Fitting a helical minibinder to a TrmB domain protein

The chemical problem at this site is how to cover a mixed surface, in which exposed hydrophobic side chains lie beside polar groups and charged residues. The target is a TrmB N-terminal domain-containing transcription regulator from Candidatus Pacearchaeota, and the binder is an 81-residue minibinder that meets it with two helices. All structures and outcomes here come from computational prediction, not measurement.

Target sequence: MILKQDLVKRIKDHFNLNIYETKVWLALLSKGLASAGEIAEISGVPRSRTYDVLESLEKRGFAIVRIGKPVKYISVKPTEVIEKMKSETLSSAQEKVKSLGDLKGTQEYTELEELHNTGISPIKAHDITGSLKGRSNILAKMRELLDNSEREVLICTSISDFEDKSRILLPSIEKLLKDNKKVRLALSGNQDKIKKLSSKFNLKVKSVDSNARLFISDKTQALMMITPEQSEEEIGVWLSAPFFTESLSHILEKTIKN

Starting binder: DDLEEEIKELDKDAEKFLKSALKFISAALEIIKNNKDNGDTKEAIIIIAAIAAYVIQFLEAYKKTKAKLLKKIKKDKDKDD

Modelled complex:
């Protein structure tokens, strides 16, 4: 049987195989049952490599070994290989998620935090501020800012912007309130929607006449949006600069109370 | 007296905010001075623009808040006379 090189390349990537593994597996599929010698002839893979490859394929579920003289290999149906690969991928992903979840309790994580806290930056302003482009990056930073808050959050934005980002904002606010942390909302826009939100969280939401879109955590970190709400690409600036964010928080609080 | 103290604290907070904003803008300007590529310069300009825009907004809010408090004090003094 002649193995087509374009088929080998297409199959190789789908099944996470190298060239030799793919050639051997296709040769085995063509025969159904074969010795390593027969597979080496069909695949064109050197006989010494063919033994190792067949053993690897058997371990990974692409082939079944039949004990005998000579030892032979039976091909596994491609559908069964696919189902096994799907199950192993899911199991591996679940295991990785668990491992990442447990990482915070490890010495390695402590060392990573120390590197971040002592990281070397060639430019001082980049350590304490940066720009963010795009909805995904802004939402990720917003979630980080709110979820890592230790004491308080101040959100100043429109009710429409709040609703647009509610998949991040609502769970984070609920978690903050459950943990007895202070949440302050200063919202502009539709008064009926603002009243509904105020009732939902049992919070006094200040109604403001402002275009500001500002998210402040612990008076030490902030996300400031600079593009209009309906921009195709959102741009914001994050700040981790207590000398500035504390003063911003204080002046904002004084002007909102009125 | 309560209103006068509130104005004094408002002025103090506005002064601190302005000083911190200038410090932050100065840090961003150092990026431009030391910049080896256009990416860092563009980011520094964005940061400066954002800080300047919010300084303007909060200075306007500060002026409005202070004007309301001053008007209230004058009204109270006129009634006492």
């Amino acid at each position: 049987m002649i193995l087509k090189q374009d088929l080998v390349k297409r199959i190789k990537d789908h099944f996470n195989l190298n060239i030799y593994e793919t050639k051997v597996w296709l040769a085995l599929l063509s025969k159904g049952l074969a010795s390593a010698g027969e597979i080496a002839e069909i695949s064109g893979v050197p006989r010494s490599r063919t033994y190792d490859v067949l053993e690897s394929l058997e371990k990974r579920g692409f082939a079944i070994v039949r004990i005998g003289k000579p030892v032979k290999y039976i091909s596994v149906k491609p559908t069964e290989v696919i189902e096994k690969m799907k199950s192993e991928t899911l199991s591996s992903a679940q295991e990785k998620v668990k491992s990442l979840g447990d990482l915070k309790g490890t010495q390695e994580y402590t060392e990573l935090e120390e590197l971040h806290n002592t990281g070397i930056s060639p430019i001082k302003a980049h350590d304490i501020t940066g720009s963010l482009k795009g909805r995904s990056n802004i939402l990720a930073k917003m979630r980080e800012l709110l979820d890592n808050s230790e004491r308080e959050v101040l959100i100043c934005t429109s009710i429409s912007d709040f609703e647009d980002k509610s998949r991040i904002l609502l769970p984070s606010i609920e978690k903050l309130l459950k943990d007895n942390k202070k949440v302050r909302l200063a919202l502009s826009g539709n008064q009926d929607k603002i009243k509904k939100l105020s009732s939902k969280f049992n919070l006094k939401v200040k109604s403001v006449d402002s275009n500001a879109r500002l998210f402040i955590s612990d008076k030490t970190q902030a996300l400031m949006m600079i593009t209009p709400e309906q921009s195709e690409e959102e741009i914001g600036v994050w700040l981790s600069a207590p000398f500035f964010t504390e003063s911003l928080s204080h002046i904002l609080e004084k002007t909102i109370k009125n | 007296d309560d209103l006068e103290e509130e104005i004094k604290e408002l002025d103090k907070d506005a002064e601190k905010f302005l000083k911190s904003a200038l410090k932050f803008i100065s840090a961003a300007l150092e990026i431009i001075k030391n910049n080896k590529d256009n990416g860092d310069t563009k980011e520094a300009i964005i940061i400066i623009a954002a800080i300047a825009a919010y300084v303007i907004q909060f200075l306007e809010a500060y002026k409005k808040t202070k004007a309301k408090l001053l008007k209230k004090i004058k009204k109270d003094k006129d009634k006492d006379d």

Each round mutates the current lead, initially the starting binder, and is compared with it. Mutations arrive in groups, so explanations are inferences. Residues numbered above 100 belong to the target, and all others named here belong to the binder.

Swap in Ala21Val/Ala27Lys/Ile46Val and the binder is predicted to end up much weaker. No reliable bound structure emerges. In the lead, Ala21 on the first helix sits against target Phe244, Ile46 on the second rests on Ser131, and Ala27 makes no lasting contact. Valine might crowd the first site or fall short at the second.

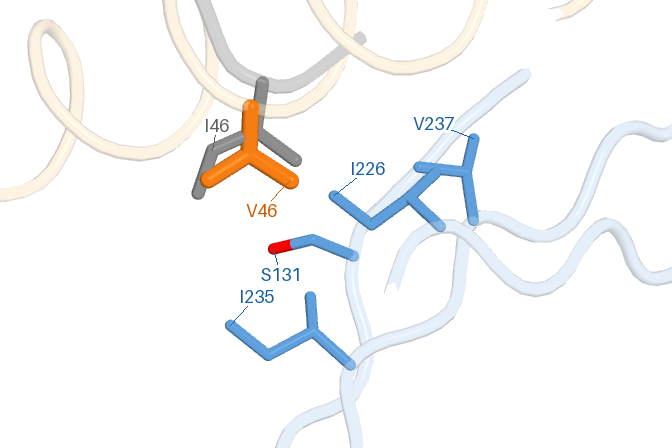
Ile46Val near target Ser131, Ile226, Ile235 and Val237, with the old side chain gray, the new one orange and target residues blue. Throughout, dashed lines are the polar contacts of just the one model drawn; some don't hold up in repeat predictions, and the text doesn't count them.

The model says Lys16Phe/Phe24Gln/Ile46Lys greatly weakens the interface, and it cannot place this variant with confidence. Lys16 only grazes target Ser247, but Phe24 covers Thr129, Leu239, Ala241, Phe243 and Phe244. Putting an amide on that largely nonpolar patch, and a charge in place of Ile46, plausibly costs hydrophobic burial.

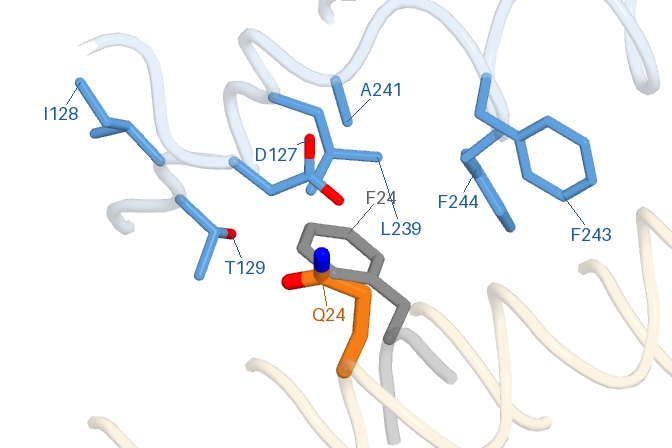
Phe24Gln with target Thr129, Leu239, Ala241, Phe243 and Phe244.

The Phe24Leu/Glu43Thr variant looks like a better binder in the prediction and becomes the current lead. Leu24 keeps only target Phe243 and Phe244. Thr43, on the second helix, stays against Gly130 but gives up the glutamate's hydrogen bond to the Ser131 backbone, while Ile51 loses Phe244. The reduced contacts do not explain the gain, though smaller side chains may seat more easily.

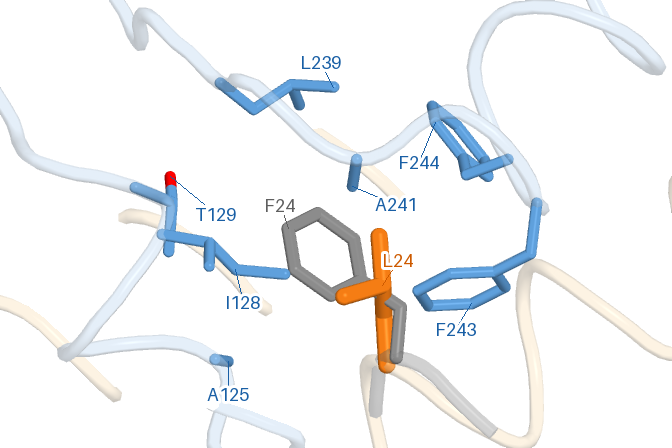
Phe24Leu with target Thr129, Leu239, Phe243 and Phe244.

As far as predicted binding goes, Phe17Leu/Ile51Val is beneficial, and both mutations are kept. Leu17 meets the same target helix residues as the phenylalanine: Phe244, Ser247, Leu248 and Ile251. Val51 restores contact with Phe244. Binder Glu6 and Asp13 gain hydrogen bonds to Asn258 and His250, while Ser20 loses its bond to Ser247 and contacts with Phe243 and Thr255 lapse. Less bulk may let the helices settle differently.

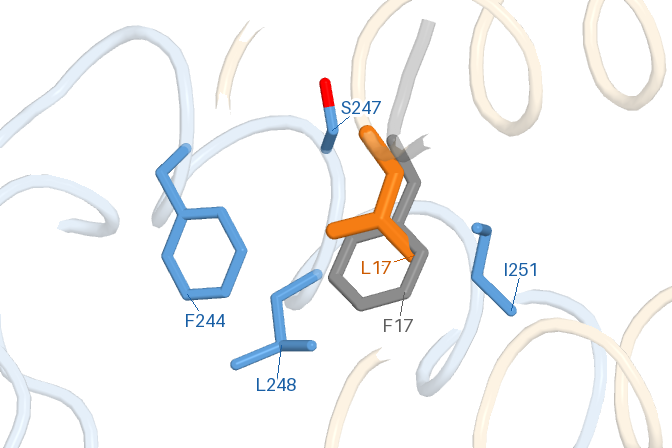
Phe17Leu with target Phe244, Ser247, Leu248 and Ile251.

Provided Leu24Gln/Ala61Gly/Tyr62Arg is present, the binder's hold is expected to loosen sharply, with no dependable pose. Glutamine replaces a nonpolar contact with target Phe244, as it did in an earlier unsuccessful variant. Ala61 and Tyr62 merely brush Thr255 and Ile251, although glycine could also destabilize the second helix.

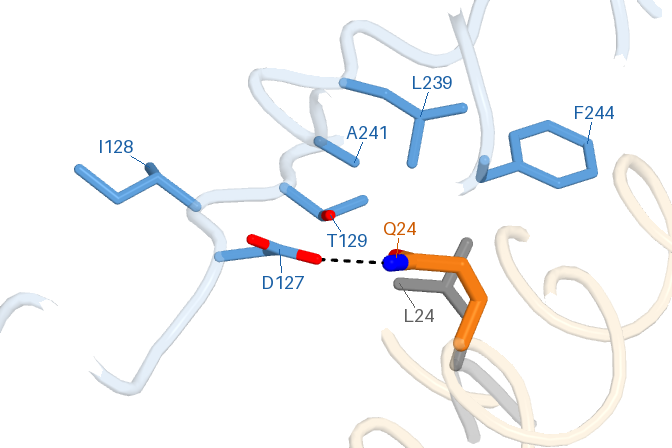
Leu24Gln with target Thr129, Leu239, Ala241 and Phe244.

Swap in Leu24Val/Asn35Trp/Ile46Asp and the modelled binder ends up far weaker. Val24 leaves target Phe244 and only skims Ile123 and Leu239, while loop residue 35 stays out of the interface. Asp46 hydrogen bonds to Ser131 but also presses against Ile226, where a carboxylate is probably costly to desolvate. Binder Glu6 and Lys72 both lose their bonds to Asn258.

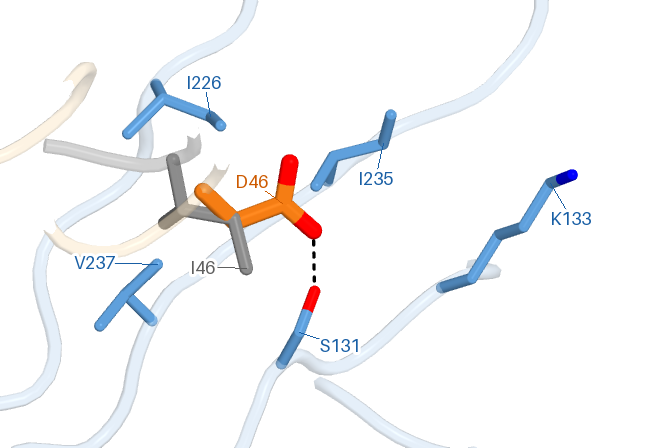
Ile46Asp with target Ser131, Lys133, Ile226 and Ile235.

According to the model, Lys16Gln/Gln57Val/Glu60Lys strengthens the interface, and this variant becomes the current lead. Where lysine hardly reaches target Ser247, Gln16 lies against Phe243 and hydrogen bonds to its backbone, to Glu246 and to Ser247. An amide both donates and accepts hydrogen bonds, which seems to suit this polar rim. Val57 gives up a bond to the Ala212 backbone and just grazes Ser210, and position 60 stays clear. Gln16 is the likeliest contributor, though it is not tested alone.

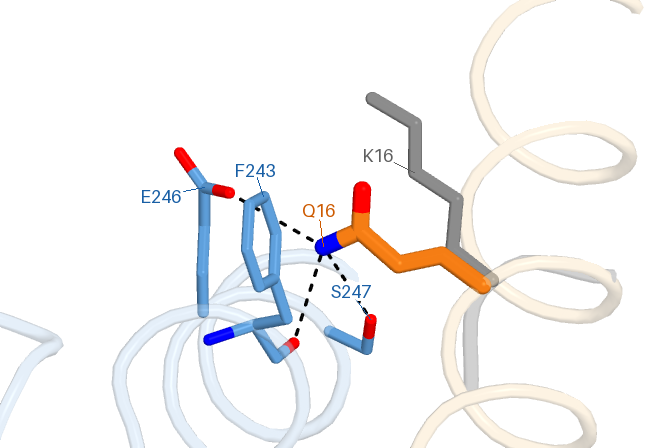
Lys16Gln with target Phe243, Glu246 and Ser247.

The Glu9Ala/Leu24Phe/Lys72Gln variant looks like a much worse binder in the model. Phe24 regains target Thr129, Leu239, Ala241 and Phe243 but leaves Phe244. Ala9 loses the salt bridge to Lys254, and Gln72 the hydrogen bond to Asn258. The bridge from binder Glu6 to Lys257 also goes, as do the contacts of Thr43 and Ile46 with Ser131. The ring's broader footprint does not rescue this combination.

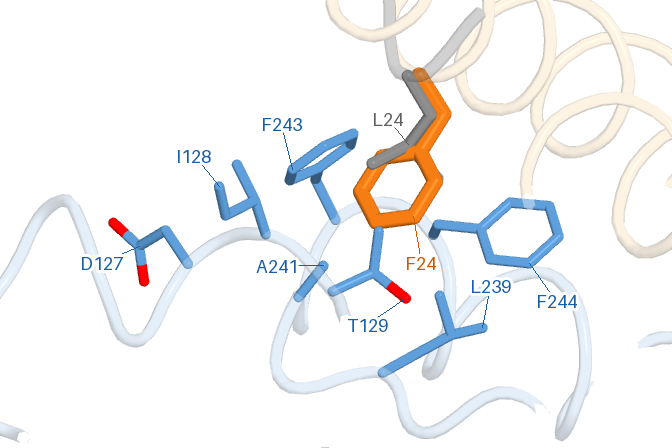
Leu24Phe with target Thr129, Leu239, Ala241, Phe243 and Phe244.

For computed binding, Glu9Gln/Leu24Val/Leu69Gln is strongly detrimental. Val24 does reach target Phe243 and Phe244 this time, so the trouble may lie elsewhere. Neutral Gln9 cannot form the salt bridge to Lys254, and Gln69 drops the leucine's contact with Asn258. Binder Asp13 also lets go of His250, and Tyr54 of Leu214, despite a few new contacts at other positions.

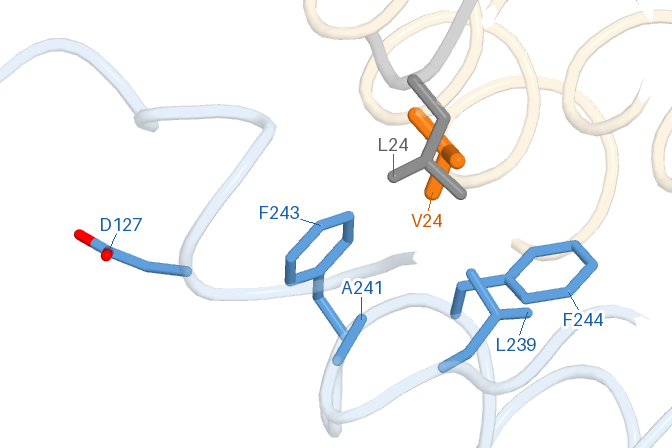
Leu24Val with target Leu239, Phe243 and Phe244.

With Asp13Leu/Tyr54Thr/Val57Ile present, the predicted hold loosens greatly. Leu13 still lies on target His250, Ile251 and Lys254, but without the aspartate's hydrogen bond and salt bridge. Thr54 touches Leu214, Met224 and Leu248, yet loses the tyrosine's hydrogen bonds to the backbone of Arg213 and Met225, probably for lack of reach. Ile57 picks up Ala212. Added nonpolar contact seems a poor trade for these polar anchors.

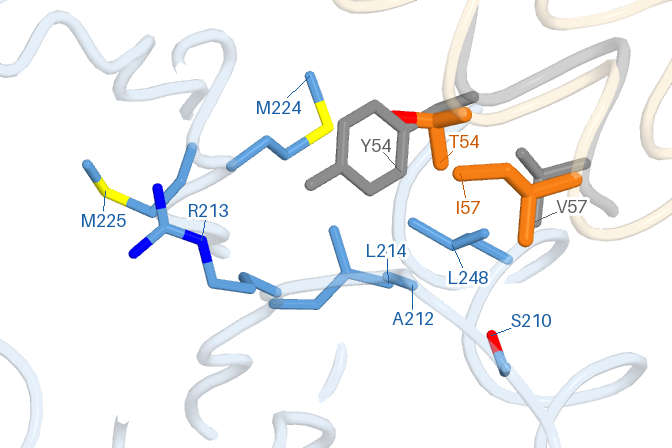
Tyr54Thr/Val57Ile with target Ala212, Arg213, Leu214, Met224 and Met225.

Swap in Glu9Gln/Ile46Val/Tyr54Trp and the binder is expected to be far weaker, with no credible complex. Tryptophan is aromatic but wider than tyrosine, and it lacks the hydroxyl that presumably bonds to the target strands at Arg213 and Met225. The loss of Glu9's bridge to Lys254 and the shortening of Ile46 beside Ser131 could contribute too.

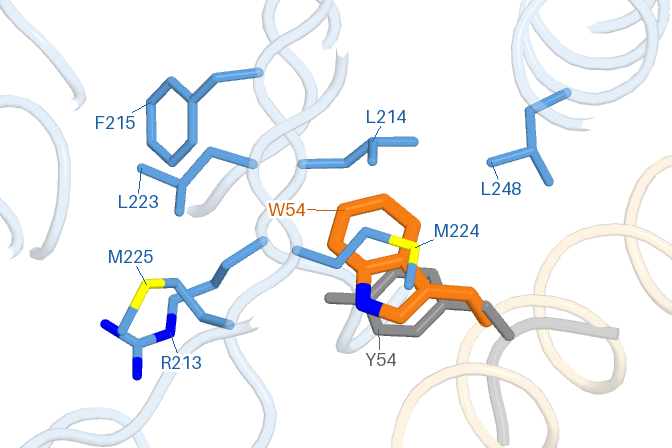
Tyr54Trp, with the variant laid onto the earlier design's pose, near target Arg213, Leu214, Met224 and Met225.

The model says Ala21Gly/Phe58Met leaves the interface about as strong, so the current lead stands. Gly21 keeps only a glancing contact with target Phe244. Met58 retains Leu248 and Ile251 but loses Leu214 and Leu252, while binder Ser20 gains a hydrogen bond to the Phe243 backbone. A flexible hydrophobic side chain appears able to stand in for the ring.

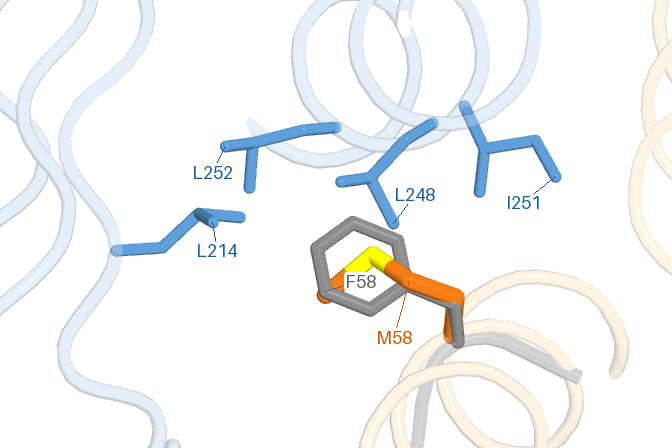
Phe58Met with target Leu214, Leu248, Ile251 and Leu252.

The Gln16Arg/Leu24Gly variant looks far worse than the current lead, and the prediction settles on no trustworthy pose. Arginine could in principle pair with target Glu246, but it may be too long to reproduce the glutamine's bonds to Phe243 and Ser247. Glycine removes the side chain covering Phe244 and may loosen the first helix.

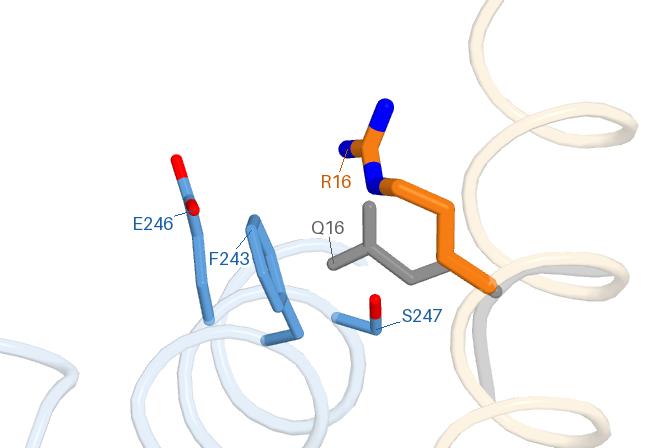
Gln16Arg with target Phe243, Glu246 and Ser247.

As far as modelled binding goes, Leu10Phe/Leu17Val/Ala61Phe is roughly neutral and is not carried forward. Phe10 adds target Ile251 to its contact with Lys254. Phe61 reaches Cys156, Val208, Ser210 and Thr255, where alanine only brushes Ile251 and Thr255. However, Val17 loses Phe244 and a backbone hydrogen bond to Ser247. Binder Asp13 loses its bridge to Lys254, Glu6 switches from Lys257 to Lys254, and Lys68 nears the like-charged Lys206. Gains and losses may cancel.

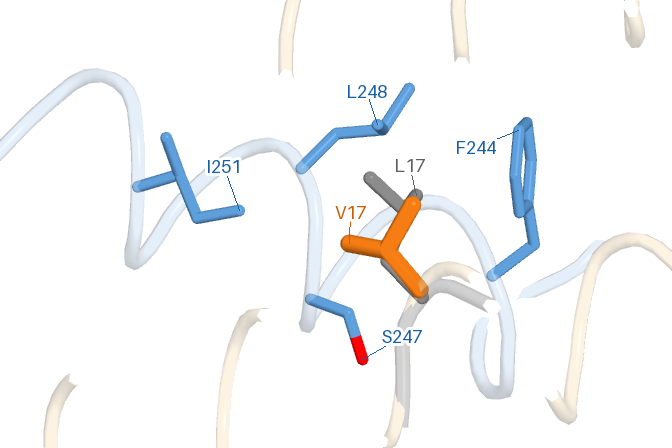
Leu17Val, with the old binder laid onto the new pose, near target Phe244, Ser247, Leu248 and Ile251.

Provided Leu24Ile/Ile46Leu/Ala61Phe is present, the hold is predicted to tighten, and the variant becomes the current lead. Ile24 keeps target Phe244, while Leu46 moves from Ser131 onto Ile226 and Ile235, a better chemical match. Phe61 again spans Cys156, Val208, Ser210 and Thr255, now with Leu10 and Leu17 intact. Binder Thr43, Ala50 and Tyr54 add contacts with Gly130, Ile226 and Arg213. Fuller packing along the second helix probably helps, though no single mutation can take the credit.

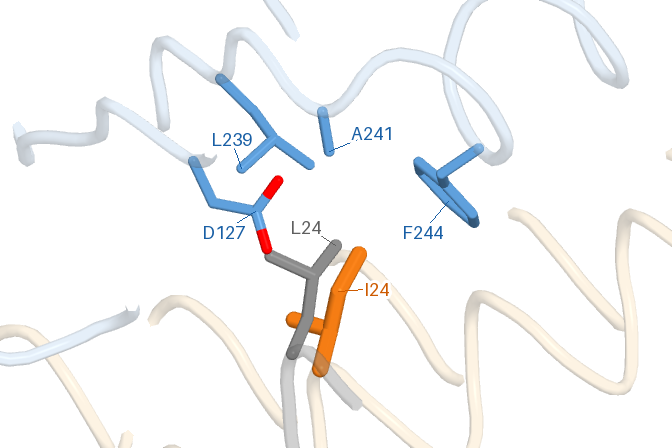
Leu24Ile with target Asp127, Leu239, Ala241 and Phe244.

Swap in Lys23Ala/Ile47Thr/Lys72Arg and the binder is computed to bind much like the current lead, which stays. Position 23 has no stable contact either way. Thr47 still rests on target Thr129 and adds a hydrogen bond to it, and Arg72 preserves the bond to Asn258, although binder Leu69 slips off that residue. These sites seem to tolerate substitutions that keep their partners.

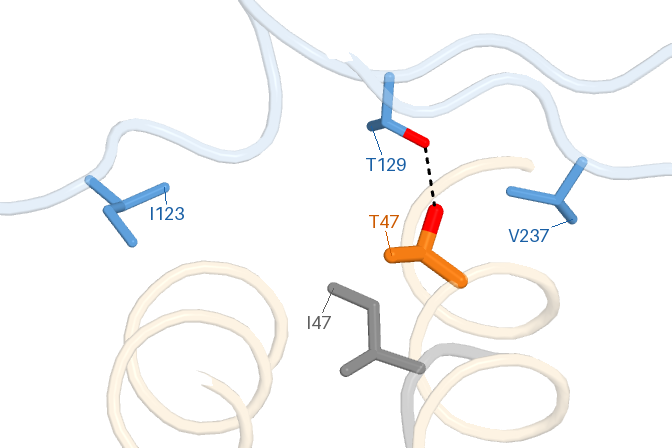
Ile47Thr with target Ile123, Thr129 and Val237.

The model says Glu6Lys/Ser20Gln/Phe58Glu severely weakens the interface, leaving the binding mode unresolved. Glu58 would put a charge among target Leu214, Leu248, Ile251 and Leu252, where both phenylalanine and methionine are accepted. Lys6 would face Lys254 and Lys257 with a like charge, forfeiting a salt bridge, and Gln20 may crowd Phe243 and Phe244. Any of these could be damaging.

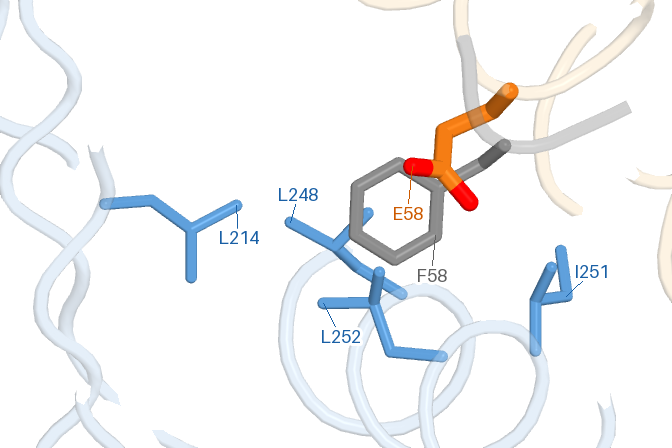
Phe58Glu with target Leu214, Leu248, Ile251 and Leu252.

The Asp40Trp/Ala50Leu/Thr65Asn variant looks like a much poorer binder in the prediction, which yields no convincing complex. Ala50 already fits against target Ile226 and Val237, so leucine may have no room. Asn65 may disturb the threonine's packing on Lys254 and hydrogen bond to Thr255. Asp40 has no regular target contact to lose.

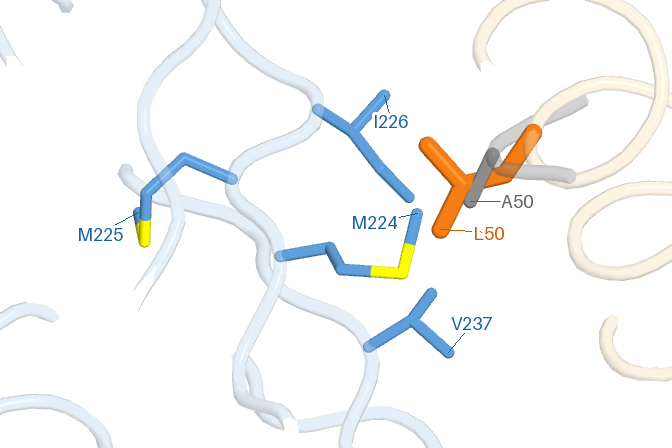
Ala50Leu with target Met224, Met225, Ile226 and Val237.

The best design overall is the lead produced by Leu24Ile/Ile46Leu/Ala61Phe. Relative to the start it carries Lys16Gln/Phe17Leu/Phe24Ile/Glu43Thr/Ile46Leu/Ile51Val/Gln57Val/Glu60Lys/Ala61Phe, and it is predicted to bind far better, with a confidently modelled interface.

Final binder: DDLEEEIKELDKDAEQLLKSALKIISAALEIIKNNKDNGDTKTAILIIAAVAAYVIVFLKFYKKTKAKLLKKIKKDKDKDD

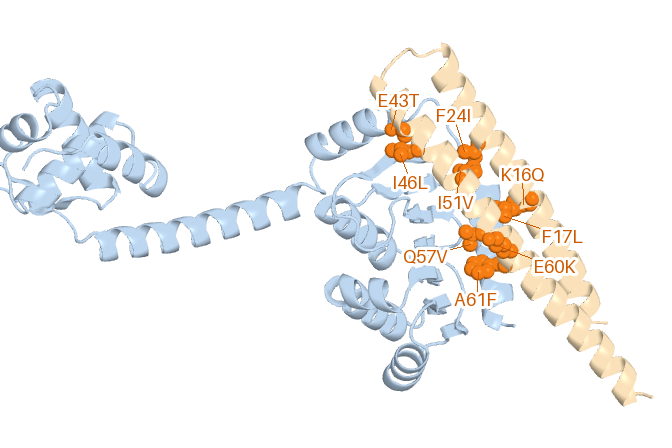
The whole final complex, with the target pale blue, the binder pale orange and side chains that differ from the start as orange spheres.

The predictions favor a hydrophobic center with carefully sized side chains. Around target Phe244, that means leucine at binder position 17, leucine or isoleucine at 24, valine at 51 and small residues at 20 and 21. Along the second helix, they favor Leu46 on Ile226 and Ile235, a small Ala50, phenylalanine or methionine at 58, and Phe61 reaching toward Cys156 and Val208. Tyr54 is worth preserving, since it combines packing with hydrogen bonds to the target's backbone.

At the rim, the predictions favor Gln16 beside target Glu246 and Ser247, acidic residues at 6, 9 and 13 facing His250, Lys254 and Lys257, Thr65 on Thr255, and lysine or arginine at 72 for Asn258. With the caveat that every mutation is judged in company, they argue against charges at 46 or 58, glutamine, glycine, valine or a return to phenylalanine at 24, extra bulk at 21 or 50, replacement of Tyr54, and removal of the acidic side chains that face the target's lysines.